# Editing a nanobody against the RelE toxin

The binding site on the addiction module toxin RelE from an Anaerolineae bacterium posed a mixed chemical problem. Valines and leucines on its strands and helices offered nonpolar surface, but lay among lysines, whose hydrocarbon stems end in positive charges. A binder had to cover the former while accommodating the latter. All structures and binding effects described here came from computation rather than experiment.

Target sequence: MSYKVVLASSFKKCVKRLKKRYPRVNKDVTEVVHELVIDPTIGAVIPGGEGTRKIRVRNSDAGKGKRGGYRLIYFVSEGREPLIYLLLLYSKADQSDVTQQELSALLAEISGDLEA

Starting nanobody (VHH): QVQLQESGGGLVQAGGSLRLSCATSTHLDSFLYVAWFRQAPGKEREFVAVLNLLFDRTDYANSVKNRFTISRDNAKNTVYLQMNSLKPEDTAVYYCAATRYWPFDWGRGDFDNWGQGTQVTVSS

Here is the predicted structure of the unmutated complex.
């Protein structure tokens, strides 16, 4: 049984912005998606994040070790249709963390799918 | 409900050109991929072209490479297939398909929204 992966609108907006600075972001995202489909629990649960998880993603354009990588925020929906929602992507160079208000807004955005 | 509607099919002479349109009932940015497939009578539906809407990457079946071009117009929520140097072997019903899911197989299982199809007939 394999998970399907859905990119939230906010995630797509993040990728479009990051692509302007980091042209290999598509490769970096592809690699982590393949890891998440194998084991969606590899990212750490975000305390107070209502089930959201955070995982580090290599930034191929930032060089090794100098600028950190990306952080990817995601949510795993269990049930008869297992889904992984990609919610946010940000560079550690630009942002150190995500607020609970941001996480709640992202979960509200996908709430229609979750009720099904 | 998401609806896809193809148009632009018809009869064309070999060597001619035709542009197919796939209009969507929602913003194109709600999908991750839009693709064209085709099916000749008695054959399985086969992949023709795909556009990744996030990264603007394209891929083509070898049989149509360098003759067909997939493109989009976000303002019109429309994806196009420009078909040049048409051959009788291109005769088929052409289907537009879309998905919001990350695809793992181009054949069929990753596309959950399909149009009704438009007939393309290439005469010698």
């Amino acid at each position: 049984m394999s998970y399907k992966v859905v990119l939230a609108s906010s995630f797509k907006k993040c990728v479009k912005r990051l692509k302007k600075r980091y042209p290999r972001v598509n490769k970096d995202v592809t690699e982590v998606v393949h890891e998440l489909v194998i084991d969606p629990t590899i990212g750490a649960v975000i305390p107070g994040g209502e089930g959201t998880r955070k995982i580090r993603v290599r930034n191929s354009d930032a060089g090794k070790g100098k600028r950190g990588g990306y952080r990817l925020i995601y949510f795993v929906s269990e049930g008869r249709e297992p889904l992984i929602y990609l919610l946010l992507l940000y560079s550690k160079a630009d942002q150190s963390d995500v607020t609970q208000q941001e996480l709640s807004a992202l979960l509200a955005e996908i709430s229609g799918d979750l009720e099904a | 409900q998401v609806q896809l509607q193809e148009s632009g099919g018809g009869l064309v002479q070999a060597g001619g050109s035709l542009r197919l349109s796939c209009a969507t009932s929602t913003h194109l940015d709600s999908f991750l991929y839009v693709a064209w497939f085709r099916q000749a009578p008695g054959k399985e539906r086969e992949f023709v072209a795909v556009l990744n809407l996030l990264f603007d990457r394209t891929d083509y079946a070898n049989s149509v490479k360098n003759r067909f071009t997939i493109s989009r117009d976000n303002a019109k929520n429309t994806v196009y297939l420009q078909m040049n140097s048409l051959k009788p072997e291109d005769t088929a019903v052409y289907y537009c398909a879309a998905t919001r899911y990350w695809p793992f197989d181009w054949g069929r299982g990753d596309f959950d929204n399909w149009g009704q199809g438009t007939q393309v007939t290439v005469s010698s």

Numbering runs sequentially along each chain, without an antibody numbering scheme. Initially, the binder's CDR1 and CDR2 loops met the target helix bearing K12, V15, K16 and K19, while CDR3 lay along the strand from K4 to L7 and the helix containing V33. Each step edited the baseline, the best design up to that point, and its edits were carried forward only if they improved on it.

## F31D, R57L and Y101R

Combining F31D in CDR1, R57L in CDR2 and Y101R in CDR3 gave a large predicted loss. F31 had made a backbone hydrogen bond to target K12, R57 had grazed N26, and Y101 had rested on K4 and V6. The variant could not be placed reliably. An arginine beside target K4 may have been repelled, but no edit was isolated.

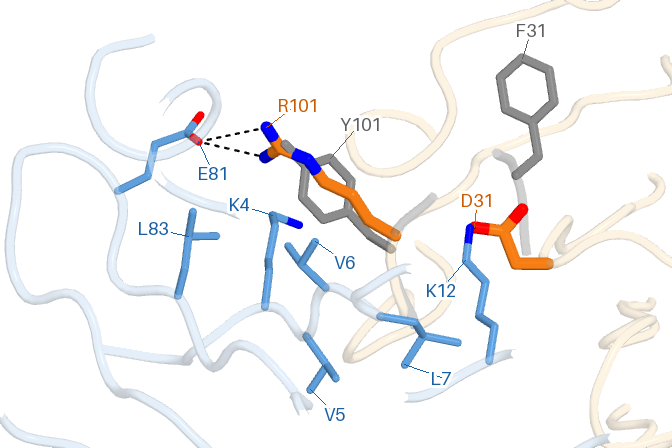
Y101R and F31D near target K4, V6 and K12, with old side chains gray, new ones orange and target residues blue. Throughout, dashed lines are the polar contacts of just the one model drawn; the description keeps to bonds found in a majority of the models.

## S30Y, F31L and F55Y

With S30Y and F31L in CDR1 and F55Y in CDR2, predicted binding was improved, and this design became the baseline. F55 had lain against target V15 and N26; tyrosine, which adds a hydroxyl to the ring, contacted K16, K19 and N26 and hydrogen-bonded to N26. Y30 and L31 touched the target only lightly. Binder F104 gained contact with target H34, while binder L54 lost its backbone hydrogen bond to K19. The tyrosine at 55 plausibly contributed, although it was not tested alone.

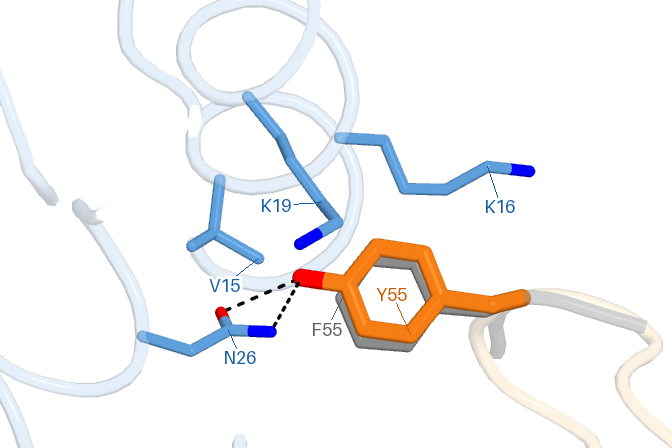
F55Y beside target V15, K16, K19 and N26, with the old binder laid onto the new pose.

## Y55D

The single CDR2 edit Y55D produced a poorer predicted binder. Aspartate formed a salt bridge with target K19 but gave up the tyrosine's packing and its hydrogen bond to N26. Binder R72 also came close to the like charge of target K16. An exposed ion pair apparently did not compensate for the ring.

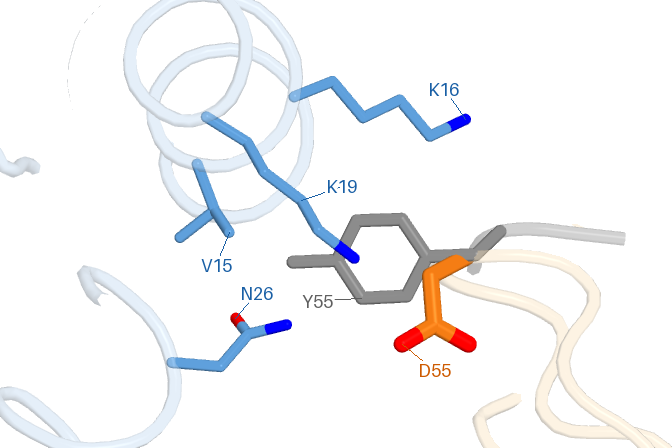
Y55D beside target V15, K16, K19 and N26.

## R100F, W102E and F104M

The CDR3 edits R100F, W102E and F104M were together predicted to be highly damaging, and left no dependable pose. R100 had formed a salt bridge with target D113, and F104 had covered V33, H34 and V37. W102 had paired its backbone with target V5 while packing against V5, L7, T30 and V33. Placing a carboxylate on that largely nonpolar surface was a likely cost, though not a separable one.

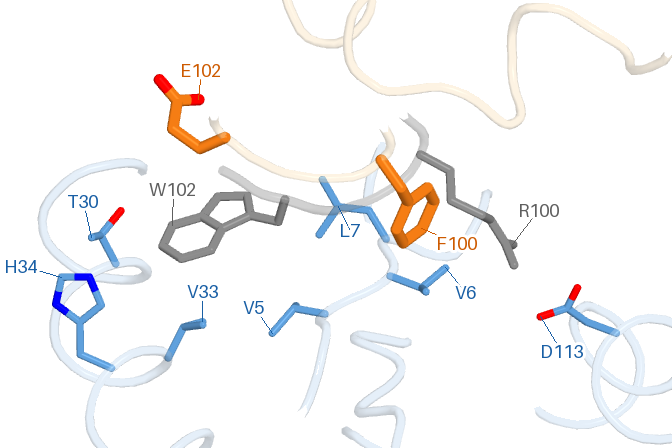
W102E and R100F near target V5, L7, V33 and D113, with the variant laid onto the earlier pose.

## L54F, Y55T and F104L

A design carrying L54F and Y55T in CDR2 and F104L in CDR3 was far inferior by the score. F54 kept target K12 and V15, exchanging K16 for L7. T55 only brushed N26, and L104 only S2 and V37. Binder Y101 gained contact with target L83, but shrinking the aromatic side chains at 55 and 104 probably cost more.

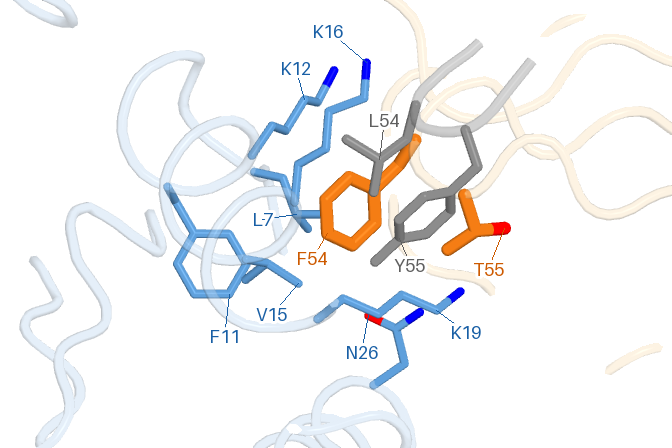
L54F and Y55T near target L7, K12, V15 and N26.

## Y55L and W106Y

Predicted binding was greatly reduced by Y55L in CDR2 with W106Y in CDR3. Leucine still packed against target V15, K19 and N26, but could not reproduce the tyrosine's hydrogen bond. W106 had hydrogen-bonded to target T30, whereas Y106 made no consistent contact. Either loss could have mattered.

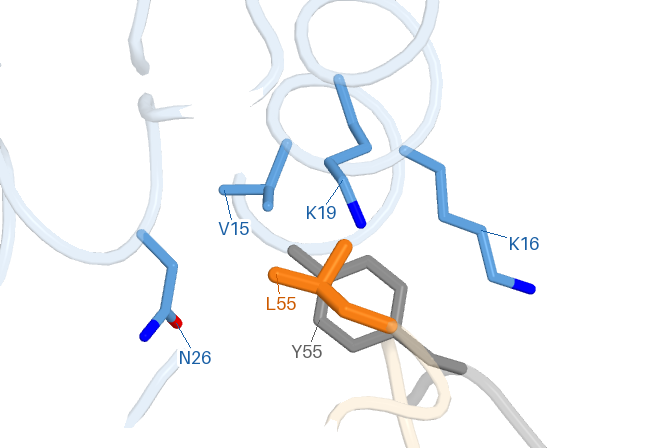
Y55L beside target V15, K16, K19 and N26.

## Y30V, Y101S and W102Y

Y30V in CDR1, with Y101S and W102Y in CDR3, brought a large predicted loss and an unresolved binding mode. Y30 had been peripheral, but Y101 had covered target K4 and V6 and hydrogen-bonded to E81. Serine lacks that reach, and tyrosine offers less surface than W102 for the region between target L7 and V33, making the CDR3 edits the likelier causes.

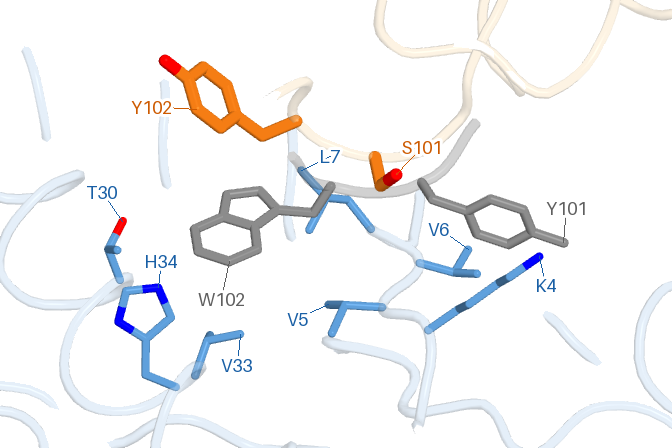
W102Y and Y101S near target K4, V6, L7 and V33, with the variant laid onto the earlier pose.

## Y30N, L32N and Y55Q

Introducing Y30N and L32N in CDR1 and Y55Q in CDR2 yielded a much poorer predicted binder, with no trustworthy placement. L32 had rested on target L7, and Y55 on K16, K19 and N26. Polar amides were presumably weak substitutes for these packing side chains.

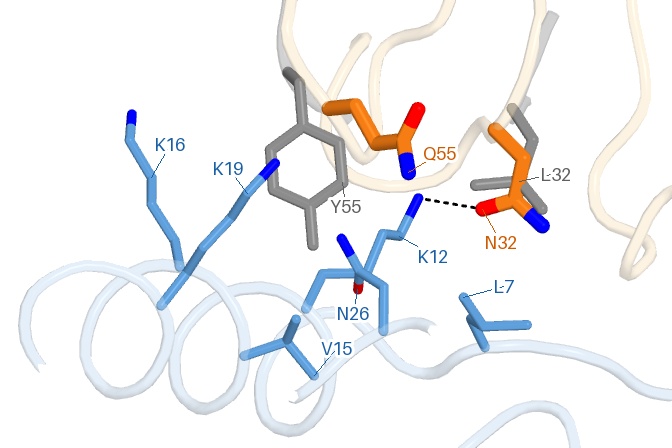
Y55Q and L32N near target L7, K16, K19 and N26.

## D29N and Y101R

The pairing of D29N in CDR1 with Y101R in CDR3 was predicted to be severely damaging, and its pose was uncertain. D29 had made a backbone hydrogen bond to target K12, and Y101 had contacted K4, V6 and E81. Both edits made the binder more positive opposite lysines, which may explain the result.

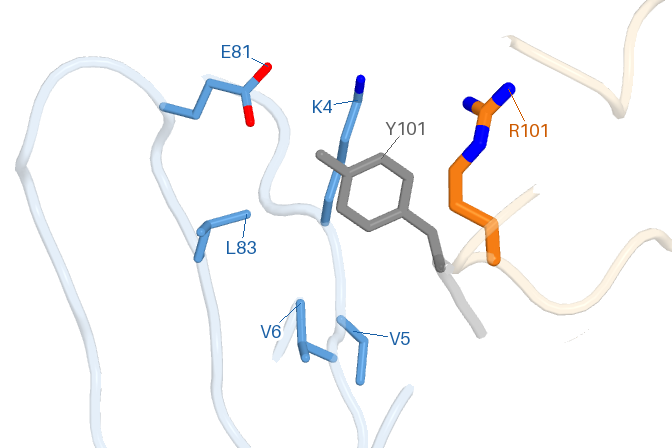
Y101R near target K4, V6 and E81, with the variant laid onto the earlier pose.

## L32F

L32F alone, in CDR1, sharply reduced predicted binding. Leucine had packed against target L7, whereas the phenylalanine variant had no reliable pose. Both residues are hydrophobic, so size or shape seemed to matter, either at the interface or within the loop.

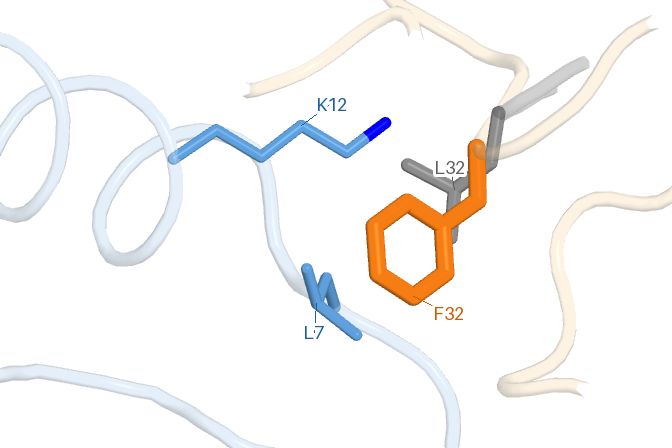
L32F near target L7 and K12.

## L54I and F104Y

The variant with L54I in CDR2 and F104Y in CDR3 was inferior by the score. Isoleucine only skimmed target K12, V15 and K16, where leucine had packed. Y104 retained H34 and V37 but lost V33, and binder W102 lost target T30. Even conservative replacements appeared to loosen the fit.

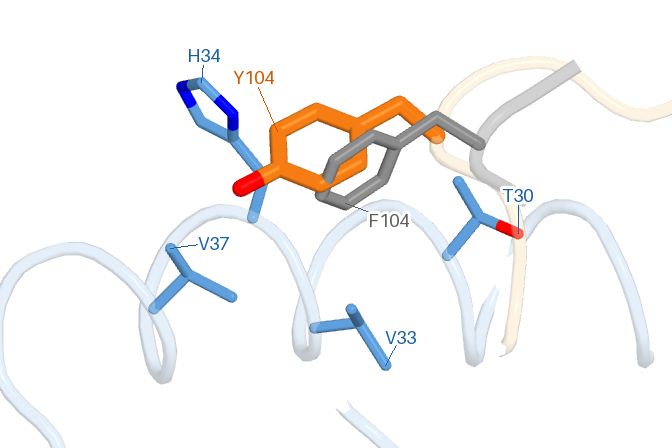
F104Y beside target T30, V33, H34 and V37.

## L54Q

On its own, L54Q in CDR2 caused a large predicted loss, and the binder could no longer be positioned with confidence. L54 had lain against target V15 and the lysines K12 and K16. The result suggested that this spot required nonpolar packing despite the surrounding charges.

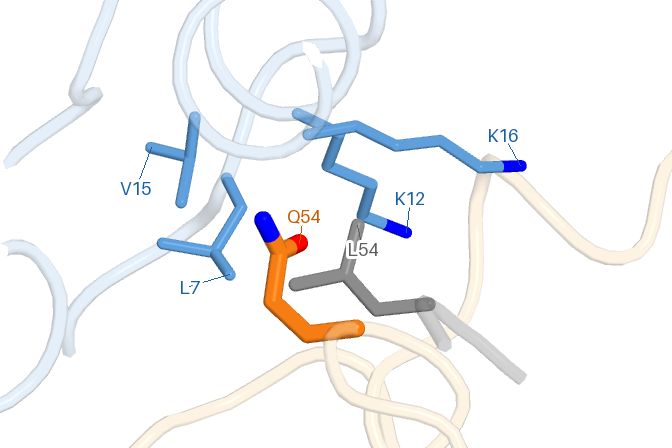
L54Q near target L7, K12, V15 and K16.

## Y30D, L54I and Y101F

Y30D, L54I and Y101F, one in each CDR, made a far poorer predicted binder. D30 merely grazed target K12, and I54 this time kept the leucine's contacts. F101 still covered target K4 and V6 but, lacking a hydroxyl, lost the hydrogen bond to E81. The salt bridge from binder R100 to target D113 also disappeared. These polar losses offered a possible explanation.

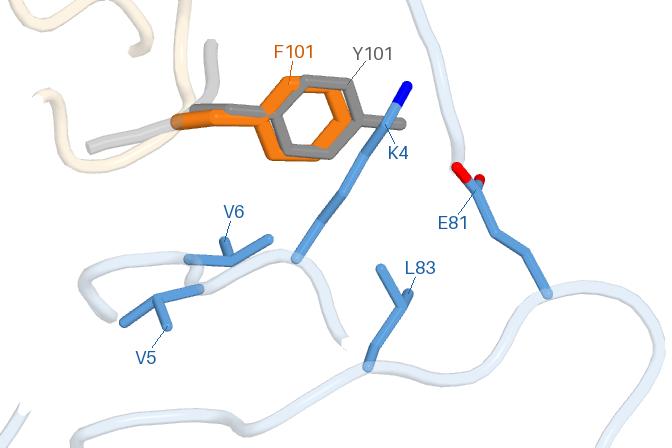
Y101F beside target K4, V6, E81 and L83.

## Y55R and F104S

Predicted binding fell steeply with Y55R in CDR2 and F104S in CDR3, and no credible pose emerged. Arginine brought a positive charge to a position facing target K16 and K19, while serine removed the ring that had covered V33, H34 and V37. Both changes were plausibly unfavorable.

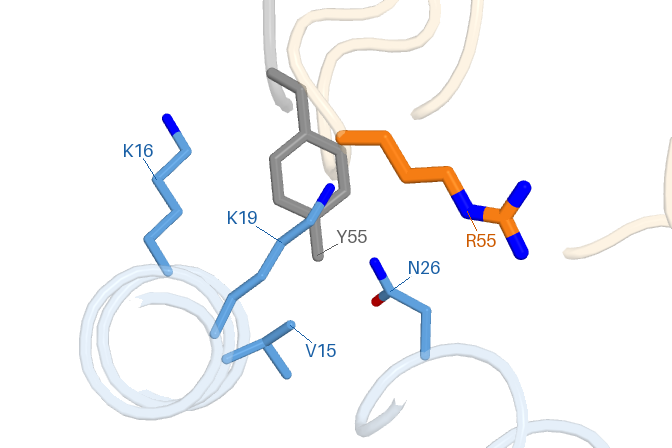
Y55R near target V15, K16, K19 and N26.

## P103L

The CDR3 edit P103L was predicted to be advantageous and entered the baseline. Neither proline nor leucine contacted the target consistently, and binder Y55 lost its K16 contact and its hydrogen bond to N26. The contacts therefore did not explain the gain. Removing proline's backbone constraint may have helped the loop between binder W102 and F104 to settle.

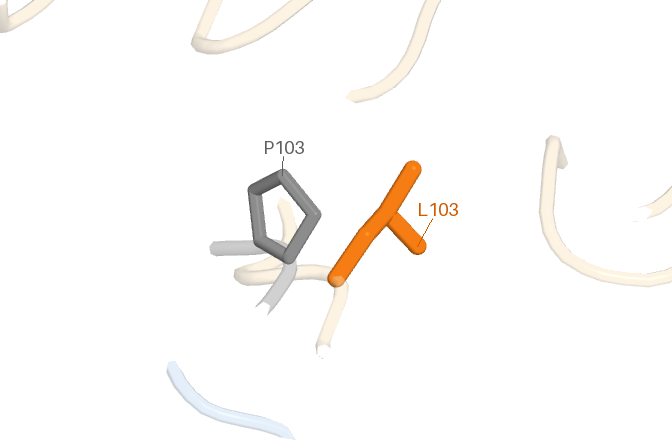
P103L, with no target residue close enough to be drawn.

## L32I, L54I and Y55R

Together, L32I in CDR1 and L54I and Y55R in CDR2 were far inferior by the score, with no well-defined pose. The leucines had packed on target L7, K12 and V15, and Y55 on V15 and N26. Isoleucine's branching near the backbone may have fitted poorly, and arginine again approached lysines.

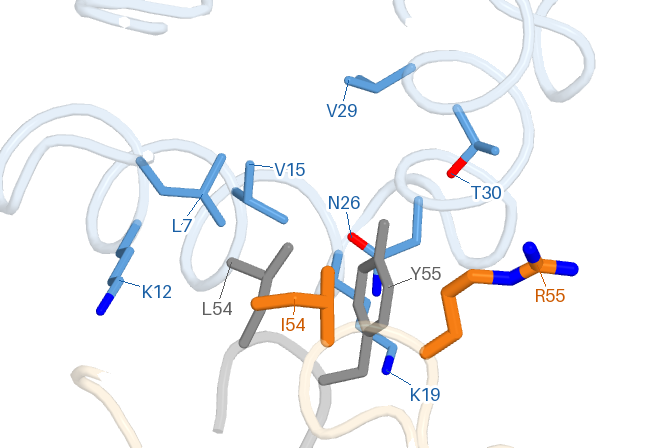
L54I and Y55R near target K12, V15, K19 and N26.

## Y30D, Y101D and F104I

A large predicted loss followed Y30D in CDR1 with Y101D and F104I in CDR3. Y30 had only brushed target K12, but the other edits removed rings from K4 and V6 and from V33, H34 and V37. The variant had no convincing pose, so any attraction between the aspartates and target lysines was apparently insufficient.

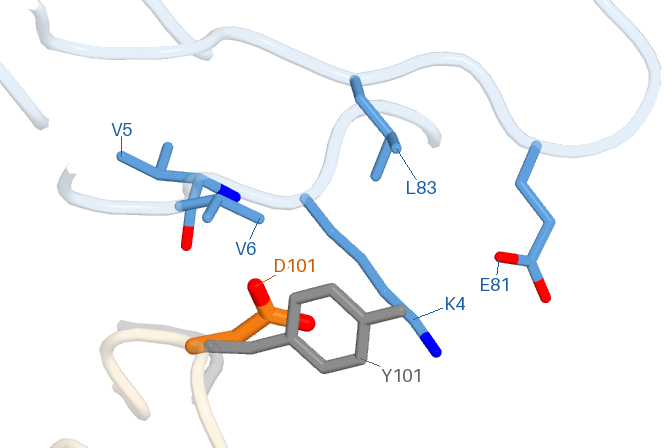
Y101D near target K4, V6 and E81, with the variant laid onto the earlier pose.

## Y30H and F104L

Y30H in CDR1 combined with F104L in CDR3 was predicted to be very damaging, and could not be modelled in a secure position. Because Y30 had made little contact, the loss of F104's broad ring against target V33, H34 and V37 was the more probable cause.

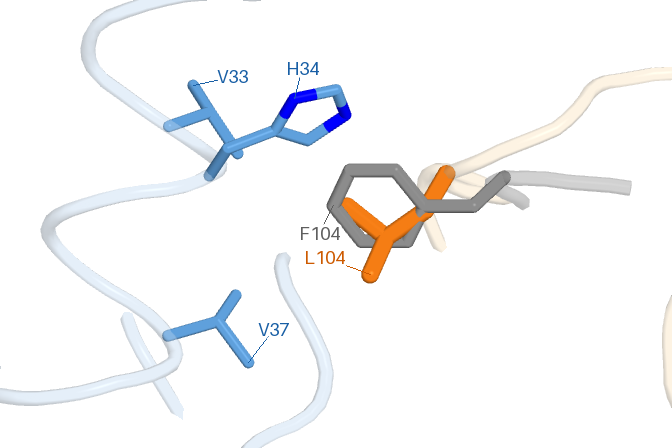
F104L near target V33, H34 and V37.

## Y30N and D105N

Y30N in CDR1 and D105N in CDR3 gave a predicted gain, and both were kept. N30 grazed target K12 as tyrosine had, and position 105 made no stable contact before or after. The contacts left the gain unexplained, and neither edit could be credited alone.

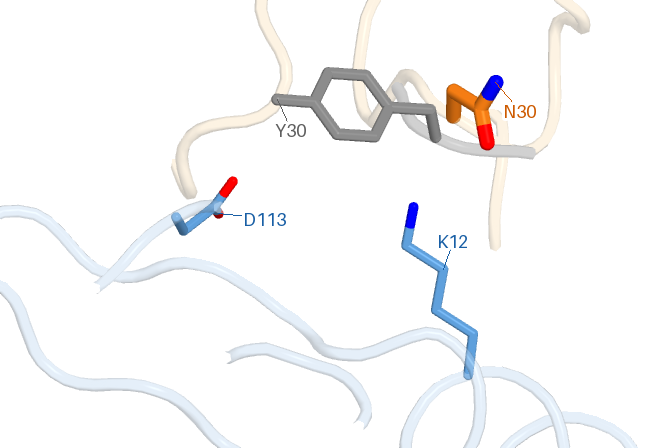
Y30N near target K12 and D113.

## The resulting design

The best design differed from the start by S30N, F31L, F55Y, P103L and D105N. It was a far better predicted binder, with a confidently modelled interface.

Final sequence: QVQLQESGGGLVQAGGSLRLSCATSTHLDNLLYVAWFRQAPGKEREFVAVLNLLYDRTDYANSVKNRFTISRDNAKNTVYLQMNSLKPEDTAVYYCAATRYWLFNWGRGDFDNWGQGTQVTVSS

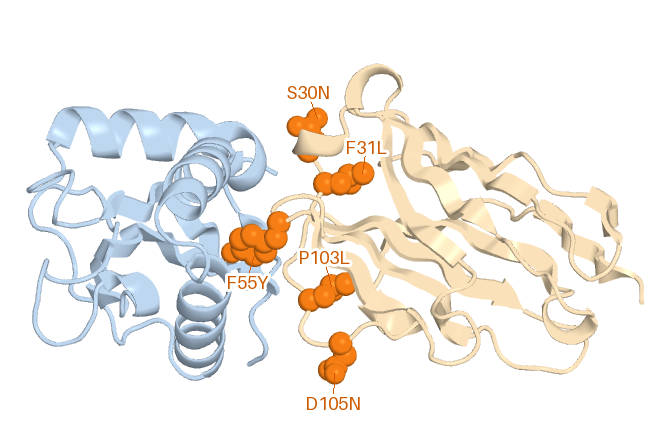
The final complex, with the target pale blue, the binder pale orange and side chains that differ from the start as orange spheres.

## What the target favored

The predictions favored an aromatic CDR3: W102 pairing its backbone with target V5 and covering L7, V29, T30 and V33, Y101 on K4 and V6, and F104 on V33, H34 and V37. Binder R100 added a salt bridge to target D113, and binder D29 one to K16. These residues were changed only in combinations, so their individual importance remained inferred.

Single edits supported leucine at binder 32 against target L7, leucine at 54 against K12, V15 and K16, and tyrosine over aspartate at 55, beside V15 and N26. The predictions argued against a bulkier ring at 32, a polar side chain at 54 and, less directly, arginine at 55 or 101 or a smaller side chain at 104. They favored preserving this packing and seeking gains at neighboring loop positions with little target contact, such as 30, 103 and 105.